User: What surface does this nanobody cover on its target, a small CPxCG-related zinc finger protein from Halogranum?

Target sequence: MKVKYRVTNPESPEPDYEAVETVPCCQECLDAWERETFTFEAGVDLDTDESVAIVCVRAYERTDEGEFESALPMYYCPFCGTGILCVEVDD

Starting nanobody: QVQLVETGGGLVQPGGSLRLSCTASGFTLPVFMTTWYRQAPGKQRELVAVIFYSRSRTNYTDSVRGRFTISRDNTKNMVYLQMNSLKPEDTAVYYCNVNYSDSWGQGTQVTVSS

Predicted complex (target, then binder):
């Protein structure tokens, strides 16, 4: 799966990442993306201090007070095994 | 080598404040969220607060909402838990975790006692 994204508010200490095009590797990948089972997160590489984009699977942690939204990082499509690539695009 | 280090715990009276710090190193994959957990004696580890680095989105369990604030300083790659209006039921060892990993530090003890 390839996700082309744009950084919005790049001058912010908390920039936002927007997916502008998704090239799915399979139909199940496309369906998961359309259902928002997959999320798009901003992260940081601790060695380089560079901001990076990460595709995650949406998860929930059960607590005594209900479900707590979480996420798991995803590097390969769980349906077909194709690698996930995030590419920043210029306008 | 993955390391998580929690600091800032201590003994405080009810109504007091503490600020916990979390530093992470040795992760080869990018980090995108940090979660604070706590574990009181004889209890299971419970979730306290989460921060996603995208737009600093946060959430809290109801027992701490309005009293605790999770925040991130990306210039130092540090995550904090500001704990105000502390209560005896907040007494626990506090742990941070990144990316919902299976890596854990030793934690930091918070004791709220009159």
């Amino acid at each position: 799966m390839k996700v082309k994204y744009r950084v919005t508010n790049p001058e912010s200490p908390e920039p936002d990442y927007e997916a502008v095009e998704t090239v799915p590797c399979c139909q199940e990948c496309l369906d998961a993306w359309e259902r928002e089972t997959f999320t798009f997160e901003a992260g940081v590489d601790l060695d380089t201090d560079e901001s990076v984009a990460i595709v995650c699977v949406r998860a929930y942690e059960r607590t005594d007070e209900g479900e707590f939204e979480s996420a798991l990082p995803m590097y390969y499509c769980p349906f077909c095994g194709t690698g996930i690539l995030c590419v920043e695009v210029d306008d | 080598q993955v390391q998580l280090v929690e600091t800032g715990g201590g003994l405080v009276q009810p109504g007091g404040s503490l600020r916990l710090s979390c530093t992470a190193s040795g992760f080869t994959l990018p980090v995108f969220m940090t979660t604070w957990y706590r574990q009181a004696p004889g209890k299971q580890r419970e979730l306290v607060a989460v921060i996603f680095y995208s737009r600093s989105r946060t959430n809290y369990t109801d027992s701490v909402r309005g009293r605790f604030t999770i925040s991130r300083d990306n210039t130092k790659n540090m995550v904090y838990l500001q704990m105000n209006s502390l209560k005896p039921e907040d007494t626990a060892v506090y742990y941070c975790n990144v990316n919902y990993s299976d890596s854990w530090g030793q934690g930091t003890q918070v004791t709220v006692s009159s």

Advisor: It covers strands and loops where the target's hydrophobic L46, V52, I54, F68 and L72 lie among acidic residues such as E14, D16 and E41. Numbering is sequential along each chain, not an antibody scheme. All structures and outcomes here are computed, and no experiment backs them. Each step mutates the nanobody and is compared with the incumbent, the best design so far.

User: What does P30G in CDR1 do?

Advisor: Predicted binding is far weaker, so the starting design stays. The binder's P30 rests against target V52 and I54, whereas the variant has no reliable placement. Glycine probably leaves that hydrophobic patch uncovered and loosens the loop.

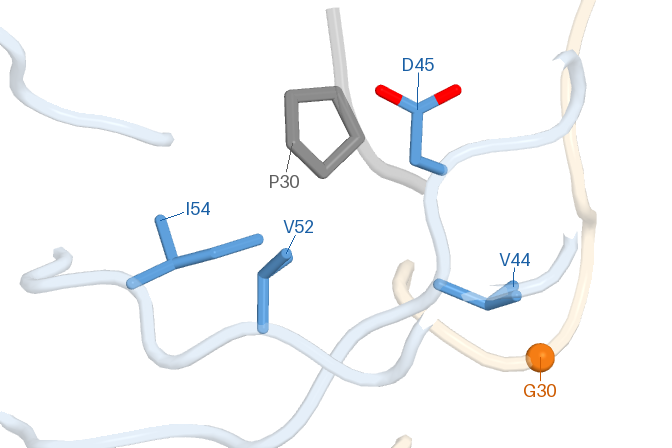
P30G overlaid on the earlier pose near V52 and I54, with old side chains gray, new ones orange and target residues blue. Each close-up shows one of several predicted models, with close polar atoms joined by dashes; a bond that most other predictions lack is treated as absent in the text.

User: And N59S in CDR2?

Advisor: The score is essentially level, and the incumbent stands. Asparagine lies against target F68, which serine only grazes, and binder V50 also loses touch with that ring. These contacts seem to contribute little.

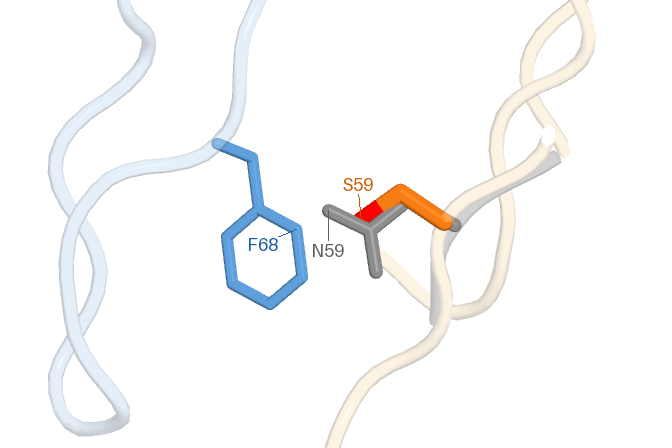
N59S beside target F68.

User: What about Y100N in CDR3?

Advisor: The modelled interface improves, making this the incumbent. Both tyrosine and the smaller, polar asparagine touch target L72, so the contacts do not explain the gain.

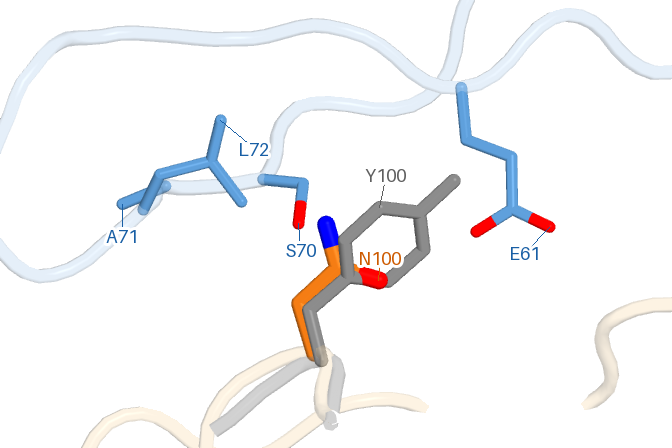
Y100N with target E61, S70, A71 and L72.

User: How do V50T, Y53A and S56G fare together in CDR2?

Advisor: They are inferior by the score and are dropped. Threonine lacks valine's steady contact with target F68, and glycine loses serine's hydrogen bond to target E14. Position 53 only skims the strand around target A42 either way. The combination hides which mutation is responsible.

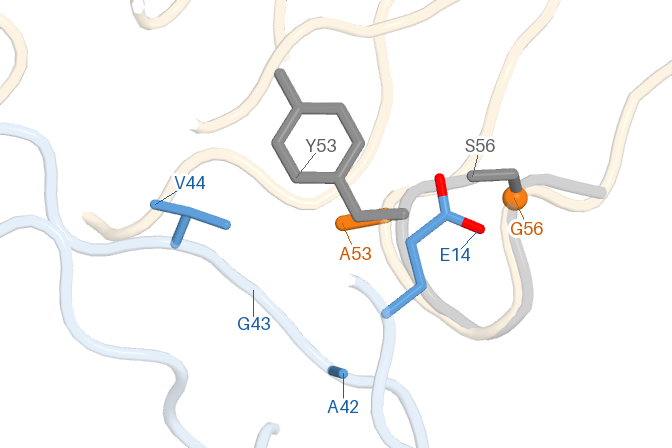
Y53A and S56G with target E14, A42, G43 and V44.

User: What happens with S56N?

Advisor: Predicted binding is about unchanged, so serine stays. Asparagine also touches and hydrogen-bonds to target E14, suggesting that either donor suits this carboxylate.

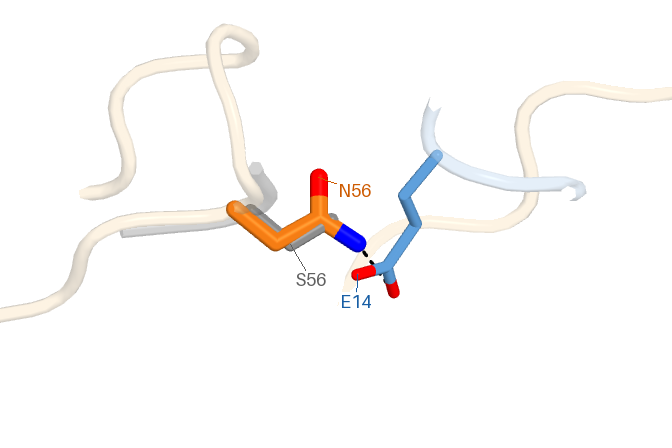
S56N beside target E14.

User: Take F52T and R57T in CDR2, with N99D in CDR3.

Advisor: The modelled interface deteriorates sharply, and the set is discarded. Previously, binder F52 lay against target S70, R57 formed a salt bridge with target E41, and N99 brushed target P73 and Y75. The variant has no dependable pose. Removing a positive charge and adding a negative one may suit this acidic target poorly, though losing the ring could matter too.

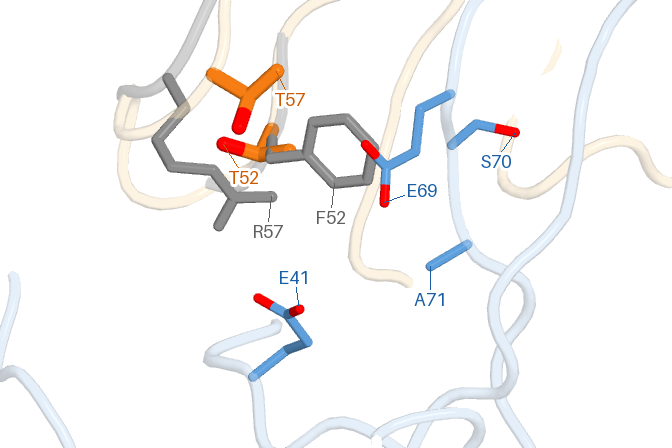
F52T and R57T with target E41, E69, S70 and A71.

User: What comes of L29V, V31I and F32K in CDR1?

Advisor: They are predicted to destabilize the complex severely and are not kept. In the incumbent, L29 touches target Y75, V31 pairs its backbone with target V44, and F32 nestles among target E41, I54, C56, A71 and P73. The variant's placement is uncertain. A charged lysine in that largely nonpolar site is a plausible cause, but is not isolated.

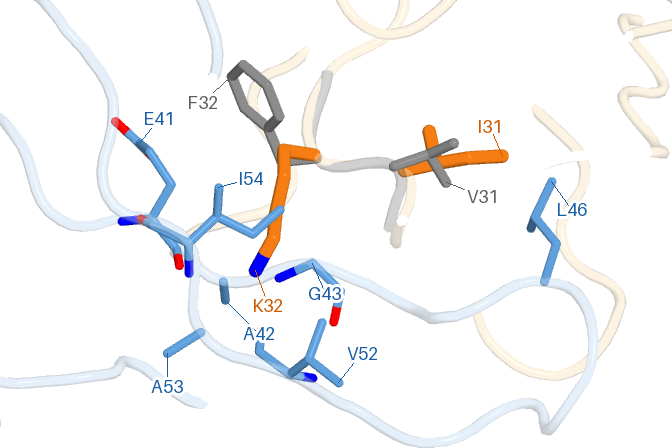
F32K and V31I overlaid on the earlier pose near target E41, L46 and I54.

User: And S56G by itself?

Advisor: Predicted binding is weaker, so serine remains. Glycine cannot supply the side-chain hydrogen bond to target E14, and binder S54 loses its bond to target D16. New contacts from binder F32 and Y53 apparently fail to compensate.

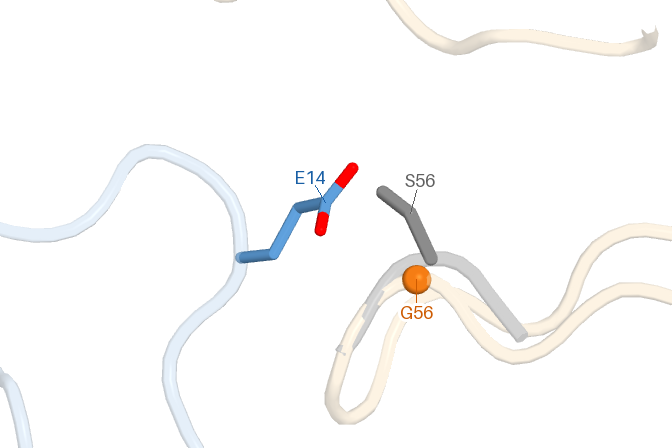
S56G near target E14.

User: How about F27Y, P30W and V31I in CDR1?

Advisor: This step is inferior by the score, leaving the incumbent in place. Tyrosine lacks phenylalanine's steady contact with target L46, while isoleucine preserves valine's interactions. Tryptophan retains target V52 and I54 and adds D45, P73 and Y75, but binder L29 leaves target Y75 and the bond to target D16 disappears. Broader contact at one position does not guarantee a better whole.

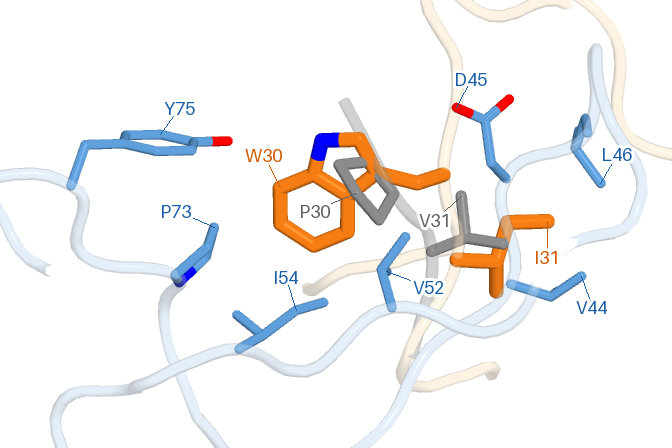
P30W and V31I with target V44, L46, V52, I54 and Y75.

User: What does P30R do?

Advisor: It is predicted to stabilize the complex and becomes the incumbent. Arginine retains proline's contacts with target V52 and I54 and reaches D45. Its aliphatic stem may cover the patch while its charge suits the acidic surroundings, although no salt bridge appears. Binder L29 shifts from target Y75 to a backbone hydrogen bond with target L46, which binder F27 leaves.

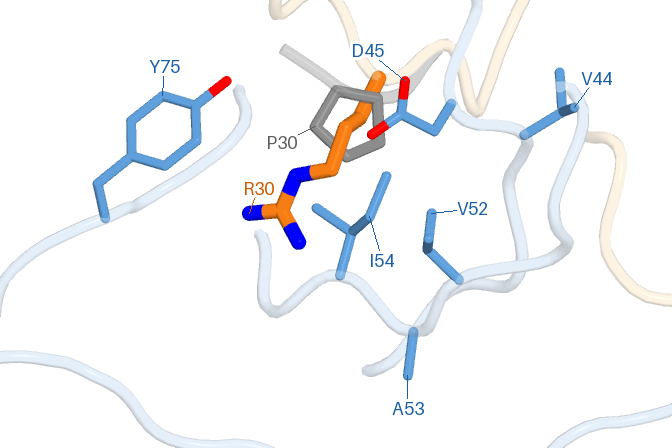
P30R with target D45, V52, I54 and Y75.

User: What about F52Y, Y53W and R57N in CDR2?

Advisor: Predicted binding is much weaker, and none is carried forward. The incumbent's F52 contacts target E41, E69 and S70, Y53 meets target V44, and R57 pairs with E41. No trustworthy pose emerges for the variant. Larger rings may crowd the strands, or the missing charge may be responsible.

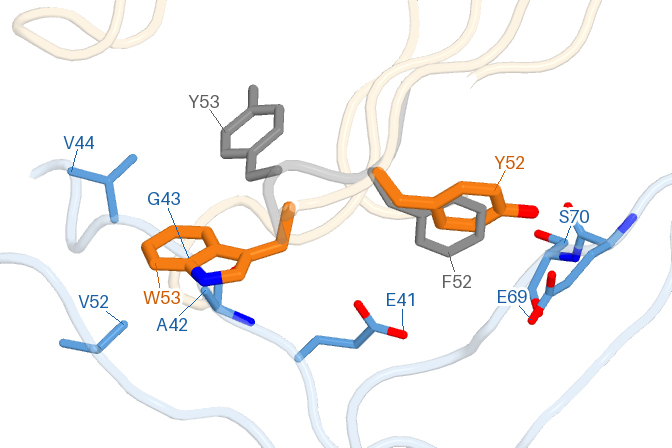
F52Y and Y53W overlaid on the earlier pose near target E41, V44, E69 and S70.

User: And R30Y and F32N in CDR1, with S56R in CDR2?

Advisor: The modelled interface deteriorates, so the incumbent holds. Tyrosine keeps arginine's contacts and adds a hydrogen bond involving backbone with target Y75, while R56 turns serine's hydrogen bond with target E14 into a salt bridge. N32 bonds to the target's A71 backbone but gives up phenylalanine's contacts with E41, C56 and L72. Framework contacts with target E61 also vanish. Lost packing may outweigh the polar gains.

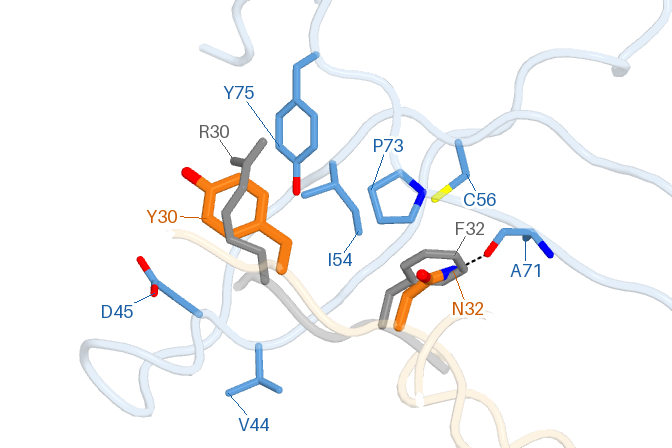
F32N and R30Y with target D45, I54, C56, A71, P73 and Y75.

User: How does S56G fare with R30 present?

Advisor: It is inferior by the score and is set aside. The hydrogen bonds to target E14 and D16 disappear again, and binder R30 slips off target I54. This supports a role for a donor at position 56.

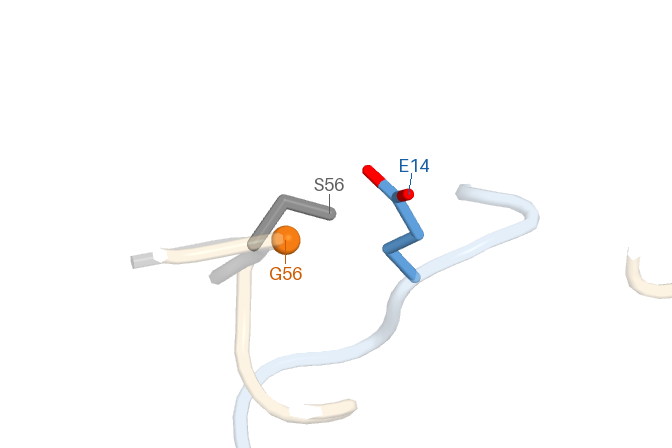
S56G near target E14.

User: What about L29F in CDR1?

Advisor: The score barely moves, so leucine stays. Both residues touch target L46 and pair with its backbone, an interaction that needs no particular side chain. Binder S54 loses its bond to target D16 without evident cost.

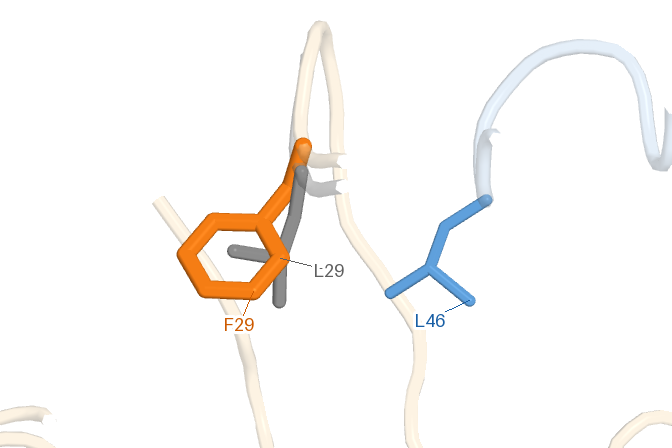
L29F beside target L46.

User: What follows from L29Y and R30P in CDR1, with S54L in CDR2?

Advisor: Predicted binding is far stronger, and this becomes the incumbent. Position 29 leaves target L46, and its tyrosine settles against I54, P73, M74 and Y75, hydrogen-bonding to the backbones of V55 and M74. Its hydroxyl may permit anchoring that phenylalanine cannot offer. The restored proline covers target G43, V52 and I54, giving up D45. Leucine trades serine's bond with target D16 for packing across D16, Y17, E41 and A42. No single mutation can be credited.

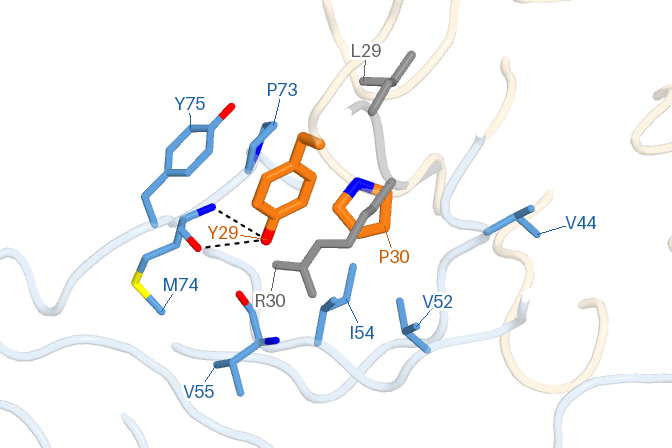
L29Y and R30P with target V52, I54, V55, P73, M74 and Y75.

User: And Y53N in CDR2?

Advisor: The modelled interface is comparable, and tyrosine is retained. Its ring leans on target V44, whereas asparagine only brushes that area, suggesting the ring is dispensable here.

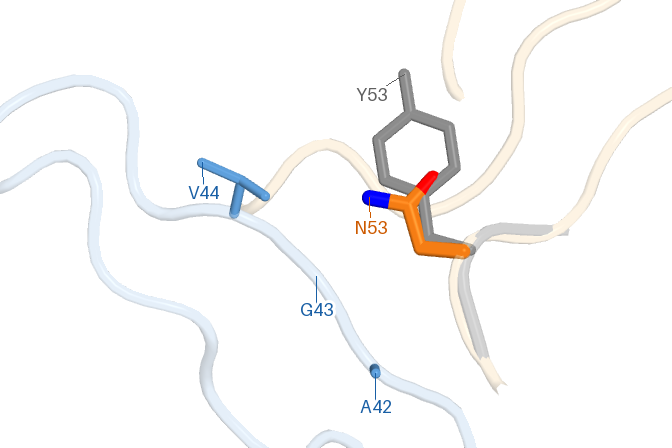
Y53N with target A42, G43 and V44.

User: What does N100I in CDR3 do?

Advisor: It is predicted to destabilize the complex greatly, so asparagine stays. In this incumbent, N100 hydrogen-bonds to target S70 and touches L72, but isoleucine hardly reaches S70 and A71. Binder Y29 also loses target I54, P73 and its bond to V55, so the polar contact may help seat the whole nanobody.

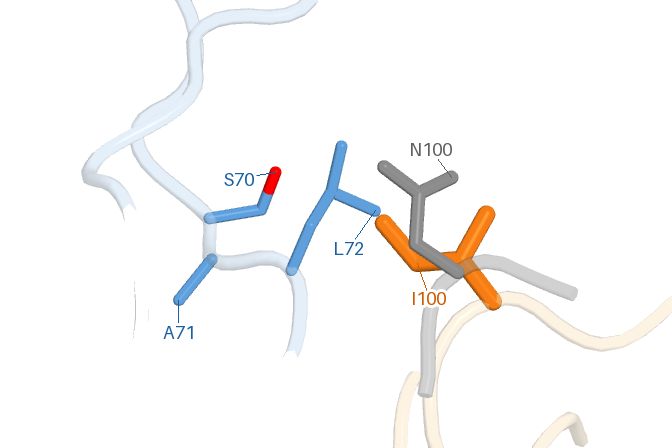
N100I with target S70, A71 and L72.

User: Which design is best overall?

Advisor: The one carrying L29Y, S54L and Y100N, with P30 restored. It is far superior to the start by the score, and its interface is confidently predicted, though real binding is unknown.

Final sequence: QVQLVETGGGLVQPGGSLRLSCTASGFTYPVFMTTWYRQAPGKQRELVAVIFYLRSRTNYTDSVRGRFTISRDNTKNMVYLQMNSLKPEDTAVYYCNVNNSDSWGQGTQVTVSS

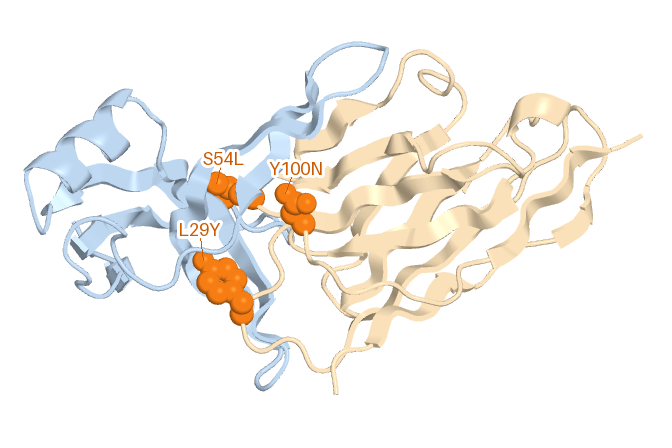
The final complex, with the target pale blue, the binder pale orange and side chains that differ from the start as orange spheres.

User: What does this target want from a binder?

Advisor: The predictions favor a CDR1 that covers the hydrophobic patch around target I54 and P73, with an aromatic F32, proline or arginine at 30, and V31 pairing its backbone with target V44. They favor Y29 for packing and hydrogen bonding alongside a nonpolar L54, although those arrive together with the restored proline.

Around that patch, they favor asparagine at 100 near target S70, a donor such as serine or asparagine at 56 for target E14, and salt bridges from R55 and R57 to target D16 and E41. Positions 53 and 59 tolerate the smaller polar residues tried. The predictions disfavor glycine at 30 or 56 and isoleucine at 100. Replacing F32, F52 or R57 also looks risky, though that evidence comes only from combined mutations.